# A nanobody against a MarR-type helix-turn-helix protein

The surface this nanobody covers is a patch of helices and loops on an HTH marR-type domain-containing protein from Actinomycetes. A loop bearing a histidine and glycines lies at its centre, flanked by an acidic stretch and the arginine-rich end of the chain.

Target sequence: MRGTSLTEAQRRVLAVLSHGGLLSIDQISRDAELTRLRARTIVSALRGRGLVAPGVGIGSGRYRITSSGLARARVRAA

Starting nanobody: DVQLQESGGGLVQAGGSLRLSCAASGSWSDFLLTGWWRQAPGKEREFVARIARDGSLYLADSVKGRFTISIDSAENTLALQMNRLKPEDTAVYYCFAVRDYQYWGQGTQVTVSS

In silico complex, binder last:
């Protein structure tokens, strides 16, 4: 029950963030092939779960994957 | 399922060049994001470079200006051109690809002698 599975779009965003550090919503949107609105919504959801965090610097508009997020991004469902 | 295989590693003198290739069992156009990581002895894996499906590039600061990443759609390979190699570039280089999951190759050794 705890640790609700991620949607496919959420997994895509985590995978994109797991390679190359800090990304803006625009960069995430392009790389994960999502609309900006969807990317923003997904990043908010992943932040709420502790899988993504804002980057360094106030108002940078960039996001990074957390160690918990990296663990989730590496798992291939059997 | 996706299988990735690196090639092109070897021993090279400092200042030299190598070109790494990564072959996939599927088409490279199916991946959202592809690229390279490396792991030097006693260190954690380090990001090197990536290329997105739309062609946008991102390279680590340590390799900018020296390394180039590209996809050869005719040969269906991902390439890493490594120029002006330094001993600190010595590592096992791994290719990766992102589709529904992340896929990794087994790695190829690059050794740069001083």
């Amino acid at each position: 029950m705890r640790g609700t599975s991620l949607t496919e779009a959420q997994r895509r965003v985590l995978a994109v963030l797991s390679h190359g550090g800090l990304l803006s919503i625009d960069q995430i949107s392009r790389d994960a092939e999502l609309t900006r609105l969807r990317a923003r919504t997904i990043v908010s959801a992943l932040r709420g779960r502790g899988l993504v965090a804002p980057g360094v610097g106030i108002g940078s508009g960039r996001y990074r994957i957390t160690s918990s997020g990296l663990a989730r991004a590496r798992v291939r469902a059997a | 399922d996706v299988q990735l295989q690196e090639s092109g590693g070897g021993l090279v003198q400092a200042g030299g060049s190598l070109r790494l290739s990564c072959a996939a069992s599927g088409s490279w156009s199916d991946f959202l994001l592809t690229g390279w990581w490396r792991q030097a002895p006693g260190k954690e894996r380090e990001f090197v470079a990536r290329i997105a499906r739309d062609g946008s590039l991102y390279l680590a600061d340590s390799v900018k200006g020296r390394f180039t990443i590209s996809i050869d759609s005719a040969e269906n390979t991902l390439a890493l051109q490594m120029n002006r190699l330094k001993p600190e570039d010595t590592a096992v280089y791994y290719c990766f690809a992102v589709r529904d999951y992340q896929y990794w190759g087994q790695g190829t050794q690059v050794t740069v002698s001083s």

Numbering is sequential along each chain and follows no antibody scheme. Every structure and effect on binding here is computed rather than measured.

At the start, the target's His19 is surrounded by the binder's Leu33 in CDR1, Arg50 in CDR2, Phe96 and Gln102 in CDR3, and framework residues Trp37, Phe47 and Trp104. The binder's Arg50 and Arg53 form salt bridges with the target's Asp31 and Glu33, respectively. Each round makes substitutions in the working design, the best binder so far, and is judged against it.

## Around the histidine loop

Problem 1. Hypothetically, would p.Leu33Arg, p.Ser56Arg and p.Tyr101Leu make binding worse or better?

Solution. Far worse, by prediction. Originally, binder Leu33 rests against target His19, binder Ser56 grazes target Asp31, and binder Tyr101 lies on target Arg76. The variant cannot be placed reliably. Burying a charge beside His19 may be costly, but no substitution is tested alone.

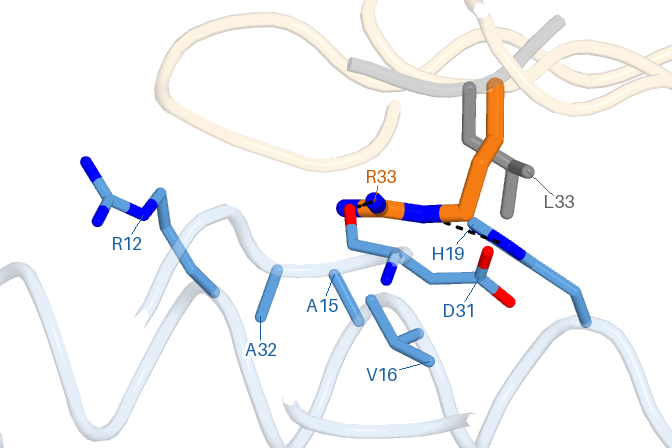
Close-up of p.Leu33Arg, with the old side chain gray, the new one orange, and target residues including Val16 and His19 blue. In every panel, a dashed line is a polar contact in that particular model; the text goes by what most predictions agree on, which may be fewer bonds.

Problem 2. How would you summarise the binding consequence of p.Arg53Lys with p.Phe96Leu?

Solution. Greatly reduced predicted binding, with no dependable bound arrangement. Both changes look conservative, yet lysine offers target Glu33 a less extensive hydrogen-bonding group than arginine, and leucine removes the aromatic ring that meets target His19. Either could matter.

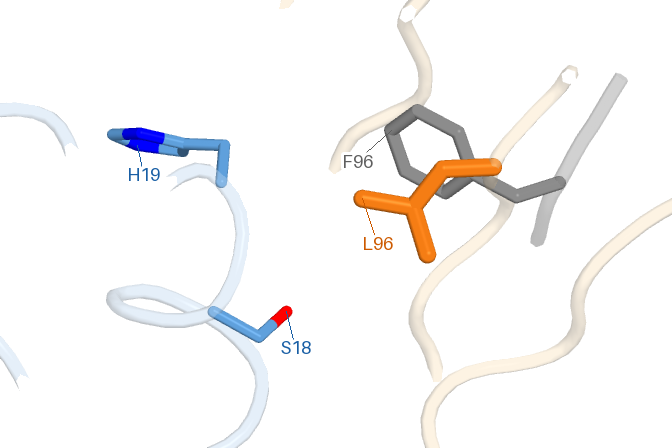
The p.Phe96Leu substitution beside target Ser18 and His19.

Problem 3. Is a variant with p.Leu33Phe, p.Phe96Ile and p.Tyr101Leu expected to keep, gain or lose binding?

Solution. Likely to lose a great deal. Binder positions 33 and 96 both border target His19, so enlarging one and shrinking the other may spoil the fit. The ring against target Arg76 also goes. The modelled complex is too uncertain to show new contacts.

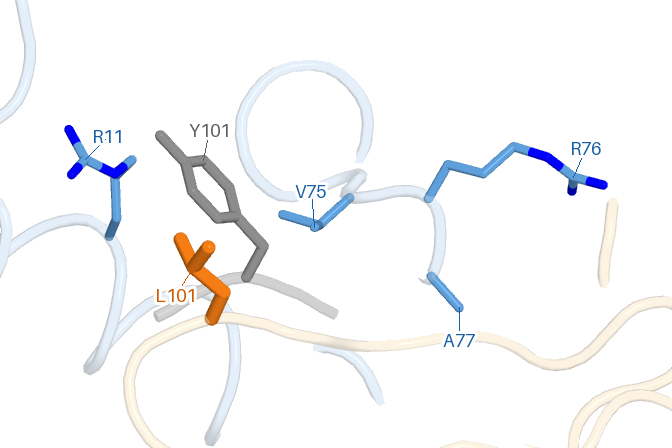
The p.Tyr101Leu substitution with target Arg11, Val75, Arg76 and Ala77.

Problem 4. Would p.Leu32Phe, p.Arg50Tyr and p.Ser56Arg make this a worse binder or a better one?

Solution. Worse, in the model. In CDR1, Phe32 keeps leucine's contacts with target Arg12 and Glu33 and adds Ala32. Binder Tyr50 gives up the salt bridge to target Asp31; binder Arg56 supplies one, but approaches the target's positive Arg30. The nanobody shifts, and its Leu33 and Trp37 leave target His19, which may outweigh the new contacts.

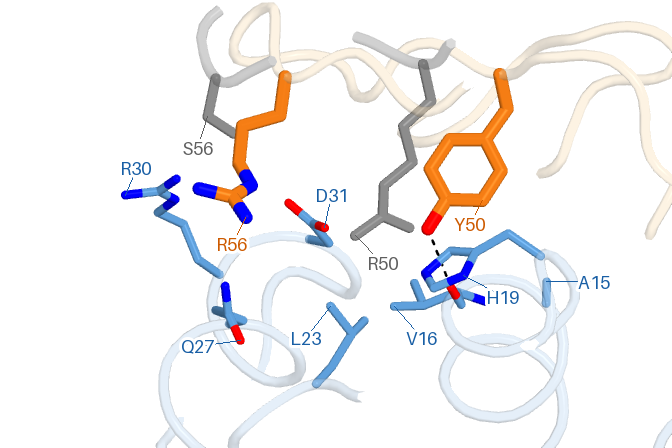
The p.Arg50Tyr and p.Ser56Arg substitutions with target Val16, His19, Arg30 and Asp31.

Problem 5. What is the binding consequence of p.Ala52Met with p.Phe96Leu?

Solution. Sharply reduced binding is predicted, and no trustworthy placement emerges. In CDR2, Ala52 only brushes target Asp31, and methionine may be too long there. The ring against target His19 is also lost again, so the cause stays open.

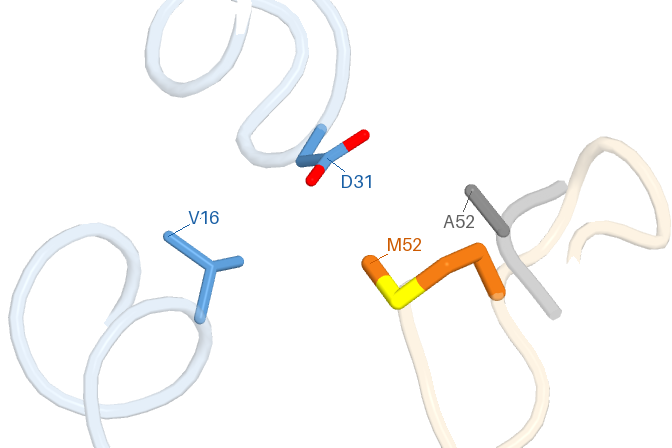
The p.Ala52Met substitution near target Val16 and Asp31.

Problem 6. Should we expect p.Ser56Thr with p.Phe96Tyr to keep, gain or lose binding?

Solution. Likely to lose it. Binder Thr56 grazes target Arg30 instead of Asp31, and binder Tyr96 still meets target His19. However, the binder's Leu33, Tyr58 and Gln102 lose their packing against target His19, Gly20 and Ala15, respectively. Perhaps even an added hydroxyl disturbs a snug site. The starting sequence remains the working design.

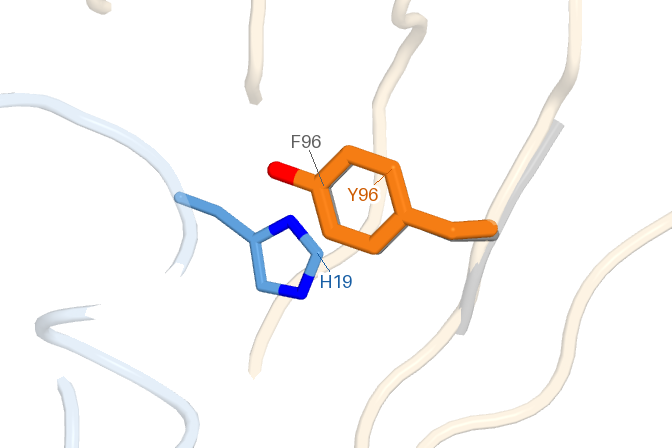
The p.Phe96Tyr substitution beside target His19.

## CDR3 and the flanks of the site

Problem 7. Hypothetically, would p.Ser56Gly with p.Gln102Glu make binding worse or better?

Solution. Better, by prediction, and both enter the working design. Binder Glu102 keeps glutamine's hydrogen bond to target His19, drops those to target Ser18 and Ala73, and forms a salt bridge with target Arg74. Binder Gly56 still only skims target Asp31, while its neighbours Ala52 and Asp54 settle against target Asp31 and Arg30. Charge pairing, extra room for CDR2, or both may help.

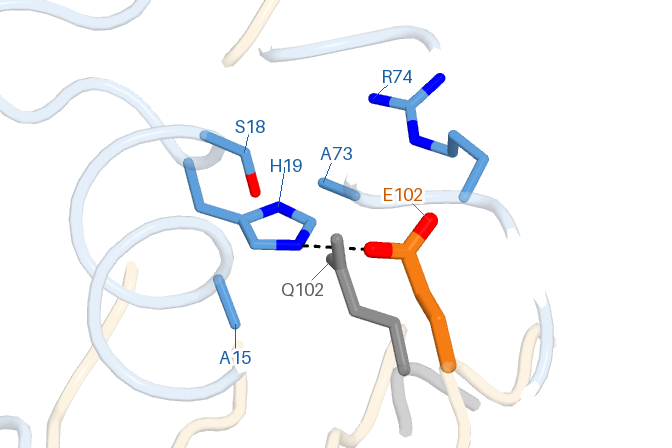
The p.Gln102Glu substitution with target Ser18, His19, Ala73 and Arg74.

Problem 8. How would you sum up the effect of p.Leu33Thr, p.Ala52Lys and p.Val98Gln?

Solution. Much weaker computed binding, without a credible complex. Binder Leu33 and Ala52 fit against target His19 and Asp31, and Val98 in CDR3 lightly touches target Ala15 and His19. Lysine might seem suited to Asp31, but it needs room, and the other changes put polar groups at nonpolar positions.

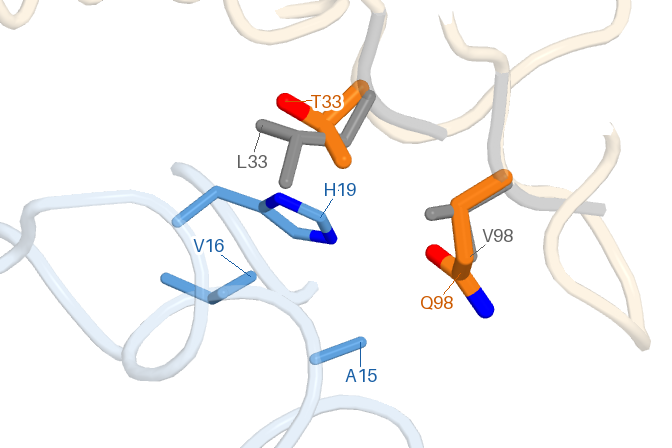
The p.Leu33Thr and p.Val98Gln substitutions, laid onto the earlier design's pose, with target Ala15, Val16 and His19.

Problem 9. Is p.Tyr58Leu with p.Tyr101Asp expected to keep, gain or lose binding?

Solution. Likely to keep it, and the working design stands. In CDR2, Leu58 loses tyrosine's hydrogen bond to the target's Gly20 backbone but still covers that residue and reaches target Leu23. Binder Asp101 leaves target Arg76, forming no salt bridge despite the opposite charge. Both positions appear tolerant, unless their effects cancel.

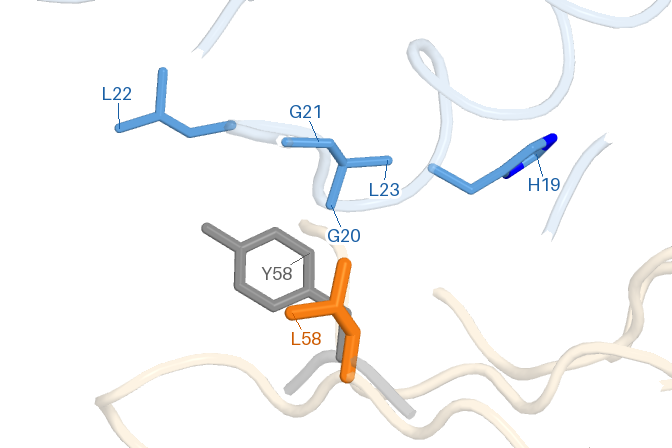
The p.Tyr58Leu substitution along the target loop from His19 to Leu23.

Problem 10. Would p.Leu32Lys, p.Arg50Leu and p.Phe96Leu leave binding worse or better?

Solution. Far worse in the prediction, which finds no convincing arrangement. The binder loses the charge that pairs with target Asp31 and the ring against target His19, while lysine replaces a leucine lying against the target's positive Arg12. Each is a plausible cost.

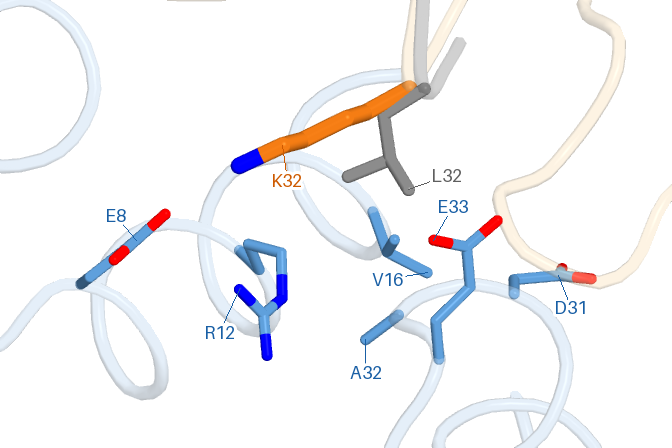
The p.Leu32Lys substitution, laid onto the earlier design's pose, with target Arg12, Ala32 and Glu33.

Problem 11. What do p.Tyr58Leu, p.Phe96Trp and p.Tyr101His mean for binding?

Solution. A large predicted reduction, with the new contacts unresolved. Binder positions 58 and 101, facing target Gly20 and Arg76, tolerate change in round 9. Suspicion therefore falls on binder Trp96, which is aromatic but perhaps too large beside target His19.

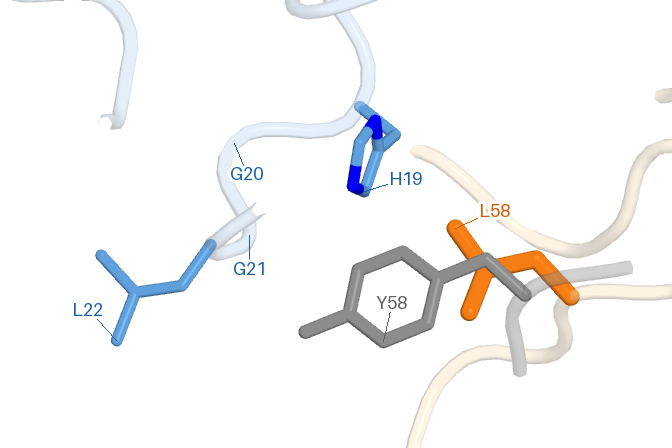
The p.Tyr58Leu substitution with target His19, Gly20, Gly21 and Leu22.

## The acidic stretch and its neighbours

Problem 12. Do you expect p.Asp54Ser with p.Asp100Arg to keep, gain or lose binding?

Solution. Likely to gain, and both are carried forward. In CDR2, Asp54 holds a negative charge near target Asp31; serine replaces that repulsion with a hydrogen bond and stays against target Arg30. This seems the likelier benefit, since Arg100 in CDR3 approaches the target's like-charged Arg11 and binder Glu102 loses its salt bridge, but the substitutions are not separated.

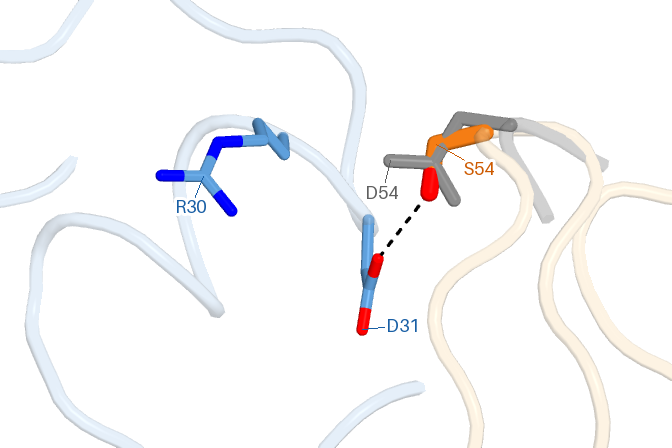
The p.Asp54Ser substitution beside target Arg30 and Asp31.

Problem 13. Hypothetically, would p.Leu32Asp with p.Tyr58Leu make binding worse or better?

Solution. Worse, as modelled. Binder Asp32 still touches target Arg12, but loses leucine's contact with target Ala32 and Glu33 and sits near the target's negative Glu8. Binder Leu58 gives up target Gly21 and a backbone hydrogen bond to target Leu22. Given round 9, the aspartate is the stronger suspect.

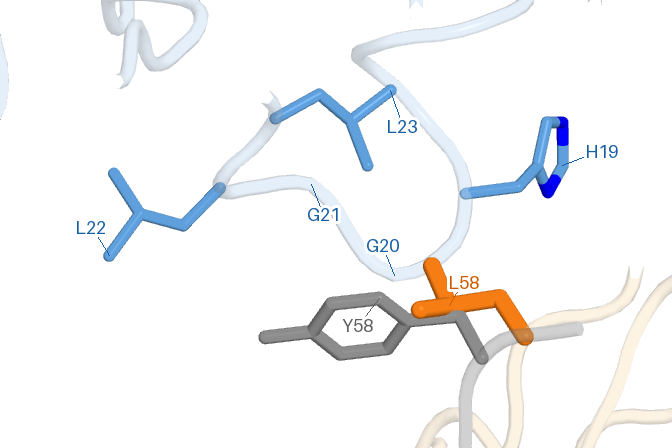
The p.Tyr58Leu substitution with target Gly20, Gly21, Leu22 and Leu23.

Problem 14. How would you summarise the effect of p.Ser29Arg, p.Tyr58Val and p.Val98His?

Solution. Enhanced predicted binding, and all three join the working design. Binder His98 rests on target Ala15, which valine only brushes. Binder Val58 retains just target Gly20, and Arg29 in CDR1 makes no lasting contact. Meanwhile the binder's Leu33 and Arg50 engage target Val16, and its Glu102 regains the bridge to target Arg74. The benefit may come from better seating overall.

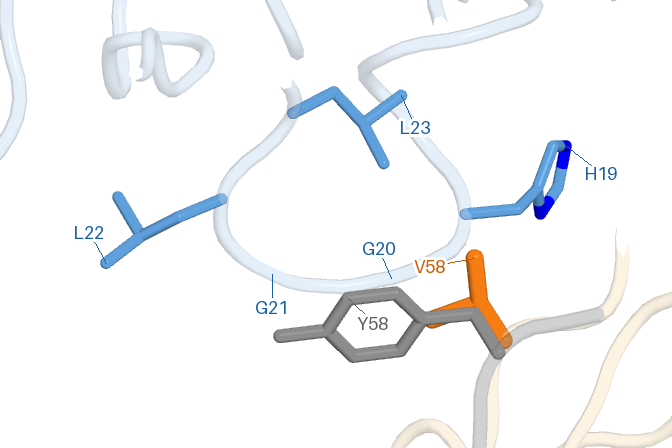
The p.Tyr58Val substitution along target His19 to Leu23.

Problem 15. Are p.Leu32Gly, p.Ser54Gly and p.Tyr101Gln expected to keep, gain or lose binding?

Solution. Likely to lose it. Binder Gly32 abandons target Arg12, Ala32 and Glu33, and binder Gly54 loses the hydrogen bond to target Asp31. Binder Gln101 preserves tyrosine's interactions with target Arg76, so the removed side chains are the more plausible cause.

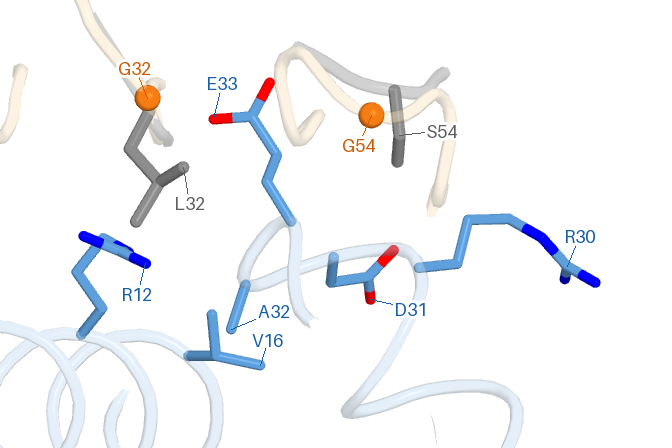
The p.Leu32Gly and p.Ser54Gly substitutions with target Arg12 and Arg30 to Glu33.

Problem 16. Would p.Arg53His, p.Gly56Ile and p.Tyr103Trp make a worse binder or a better one?

Solution. Far worse, by computation. Binder His53 offers target Glu33 a hydrogen bond in place of a salt bridge, and binder Ile56 puts bulk against target Arg30. Position 103 in CDR3 has no stable target contact before or after. Lost charge pairing and crowding of CDR2 may both contribute.

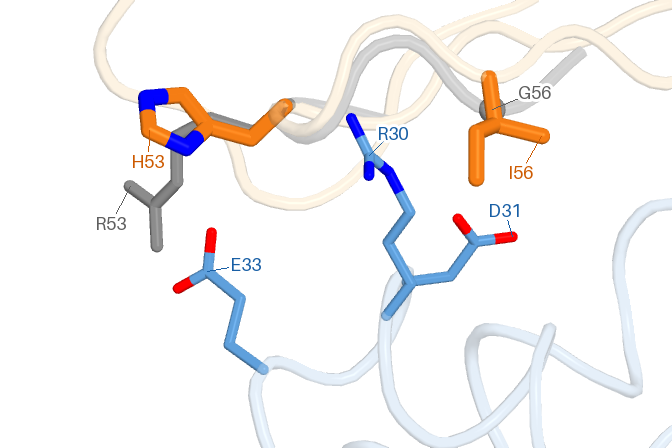
The p.Gly56Ile and p.Arg53His substitutions with target Arg30, Asp31 and Glu33.

## Where CDR2 meets the central loop

Problem 17. What is the binding consequence of p.Leu33Val with p.Arg50Tyr?

Solution. Reduced binding is predicted. The binder's shorter Val33 reaches target Val16 but no longer His19. Binder Tyr50 packs broadly, yet exchanges the salt bridge to target Asp31 for a hydrogen bond, and binder Glu102 loses its bond to target His19. Extra packing apparently does not repay these losses.

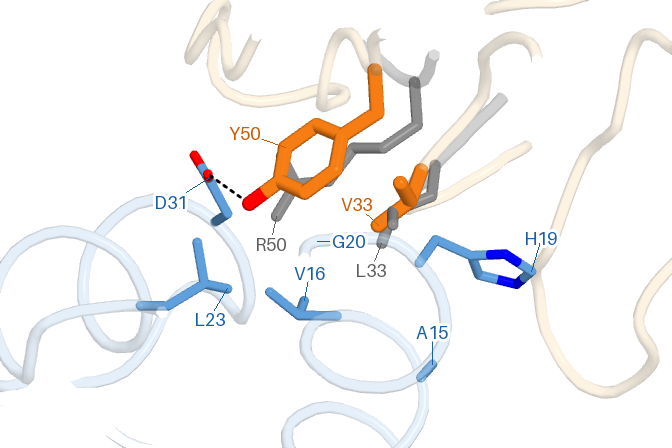
The p.Arg50Tyr and p.Leu33Val substitutions with target Val16, His19, Gly20 and Asp31.

Problem 18. Should p.Val58Leu, p.His98Val and p.Tyr101Asp be expected to keep, gain or lose binding?

Solution. Likely to keep it, so the working design is unchanged. Binder Leu58 adds contact with target Leu23, while binder Val98 and Asp101 loosen from target Ala15 and Arg76. Links to target Val16 and Arg74 also lapse. The contacts do not readily explain why this costs so little.

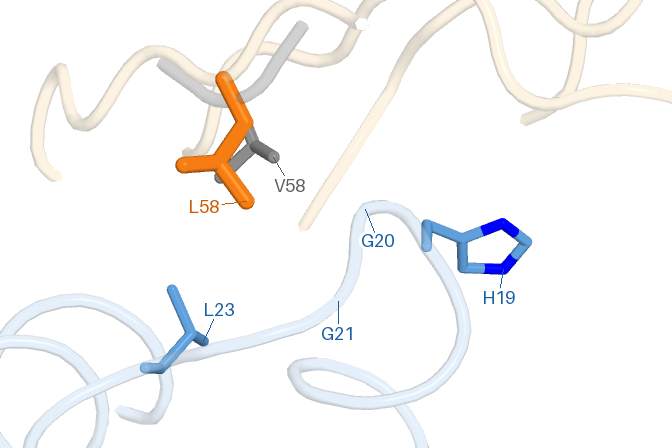
The p.Val58Leu substitution with target His19, Gly20, Gly21 and Leu23.

Problem 19. Hypothetically, would p.Arg50Ser with p.Tyr103Trp make binding worse or better?

Solution. Far worse, in the model. Binder Ser50 keeps a hydrogen bond to the target's His19 backbone but loses the packing there, the bond to target Val16 and the salt bridge to target Asp31. Serine seems too short to span them. Binder Trp103 stays clear of the target, but also appears in round 16, so an indirect cost remains possible.

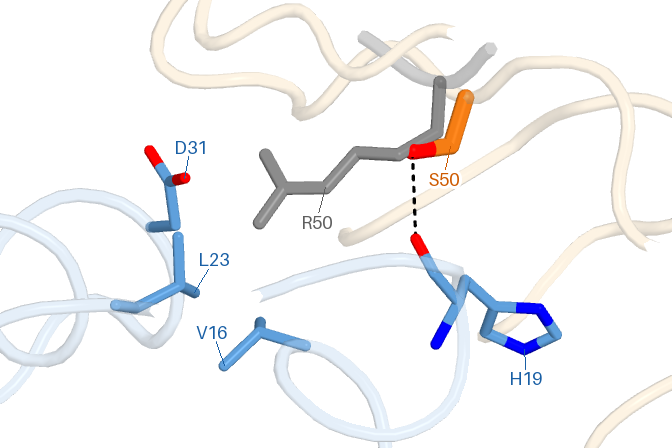
The p.Arg50Ser substitution with target Val16, His19, Leu23 and Asp31.

## The whole interface

The best design comes from round 14 and is predicted to bind far better than the start. It carries p.Ser29Arg, p.Asp54Ser, p.Ser56Gly, p.Tyr58Val, p.Val98His, p.Asp100Arg and p.Gln102Glu, and its interface is modelled with confidence.

Final nanobody: DVQLQESGGGLVQAGGSLRLSCAASGSWRDFLLTGWWRQAPGKEREFVARIARSGGLVLADSVKGRFTISIDSAENTLALQMNRLKPEDTAVYYCFAHRRYEYWGQGTQVTVSS

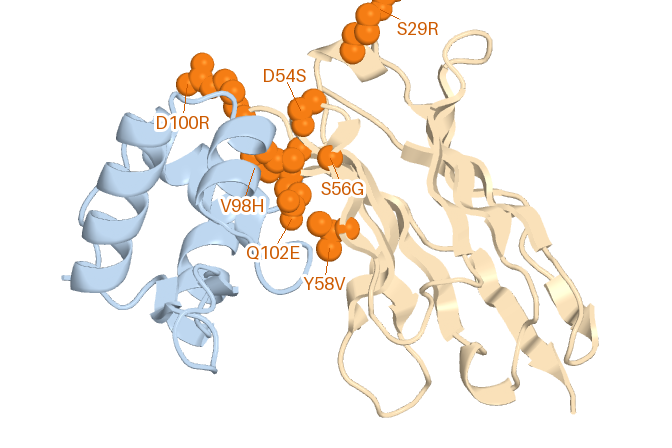
The final complex, with the target pale blue, the binder pale orange, and side chains that differ from the start as orange spheres.

What does this target want from a binder? The predictions favor a close-fitting, largely aromatic enclosure for its His19, built from binder Leu33, Trp37, Phe47, Phe96 and Trp104. Every variant that alters position 33 or 96 fares worse, though always alongside other substitutions.

Along the acidic stretch, they favor long, positive side chains at binder positions 50 and 53, where arginines pair with target Asp31 and Glu33. Small binder residues suit the space nearby: Ala52, Gly56 and a hydrogen-bonding Ser54. Binder Leu32 supplies a medium-sized nonpolar contact, and Glu102 links target His19 and Arg74. Binder positions 58, 98 and 101 allow some variety, while Arg29 and Arg100 may simply be passengers.

The predictions weigh against resizing the side chains around target His19, replacing the arginines of CDR2, adding bulk at binder positions 52 and 56, and placing acidic groups beside target Asp31 or Glu8.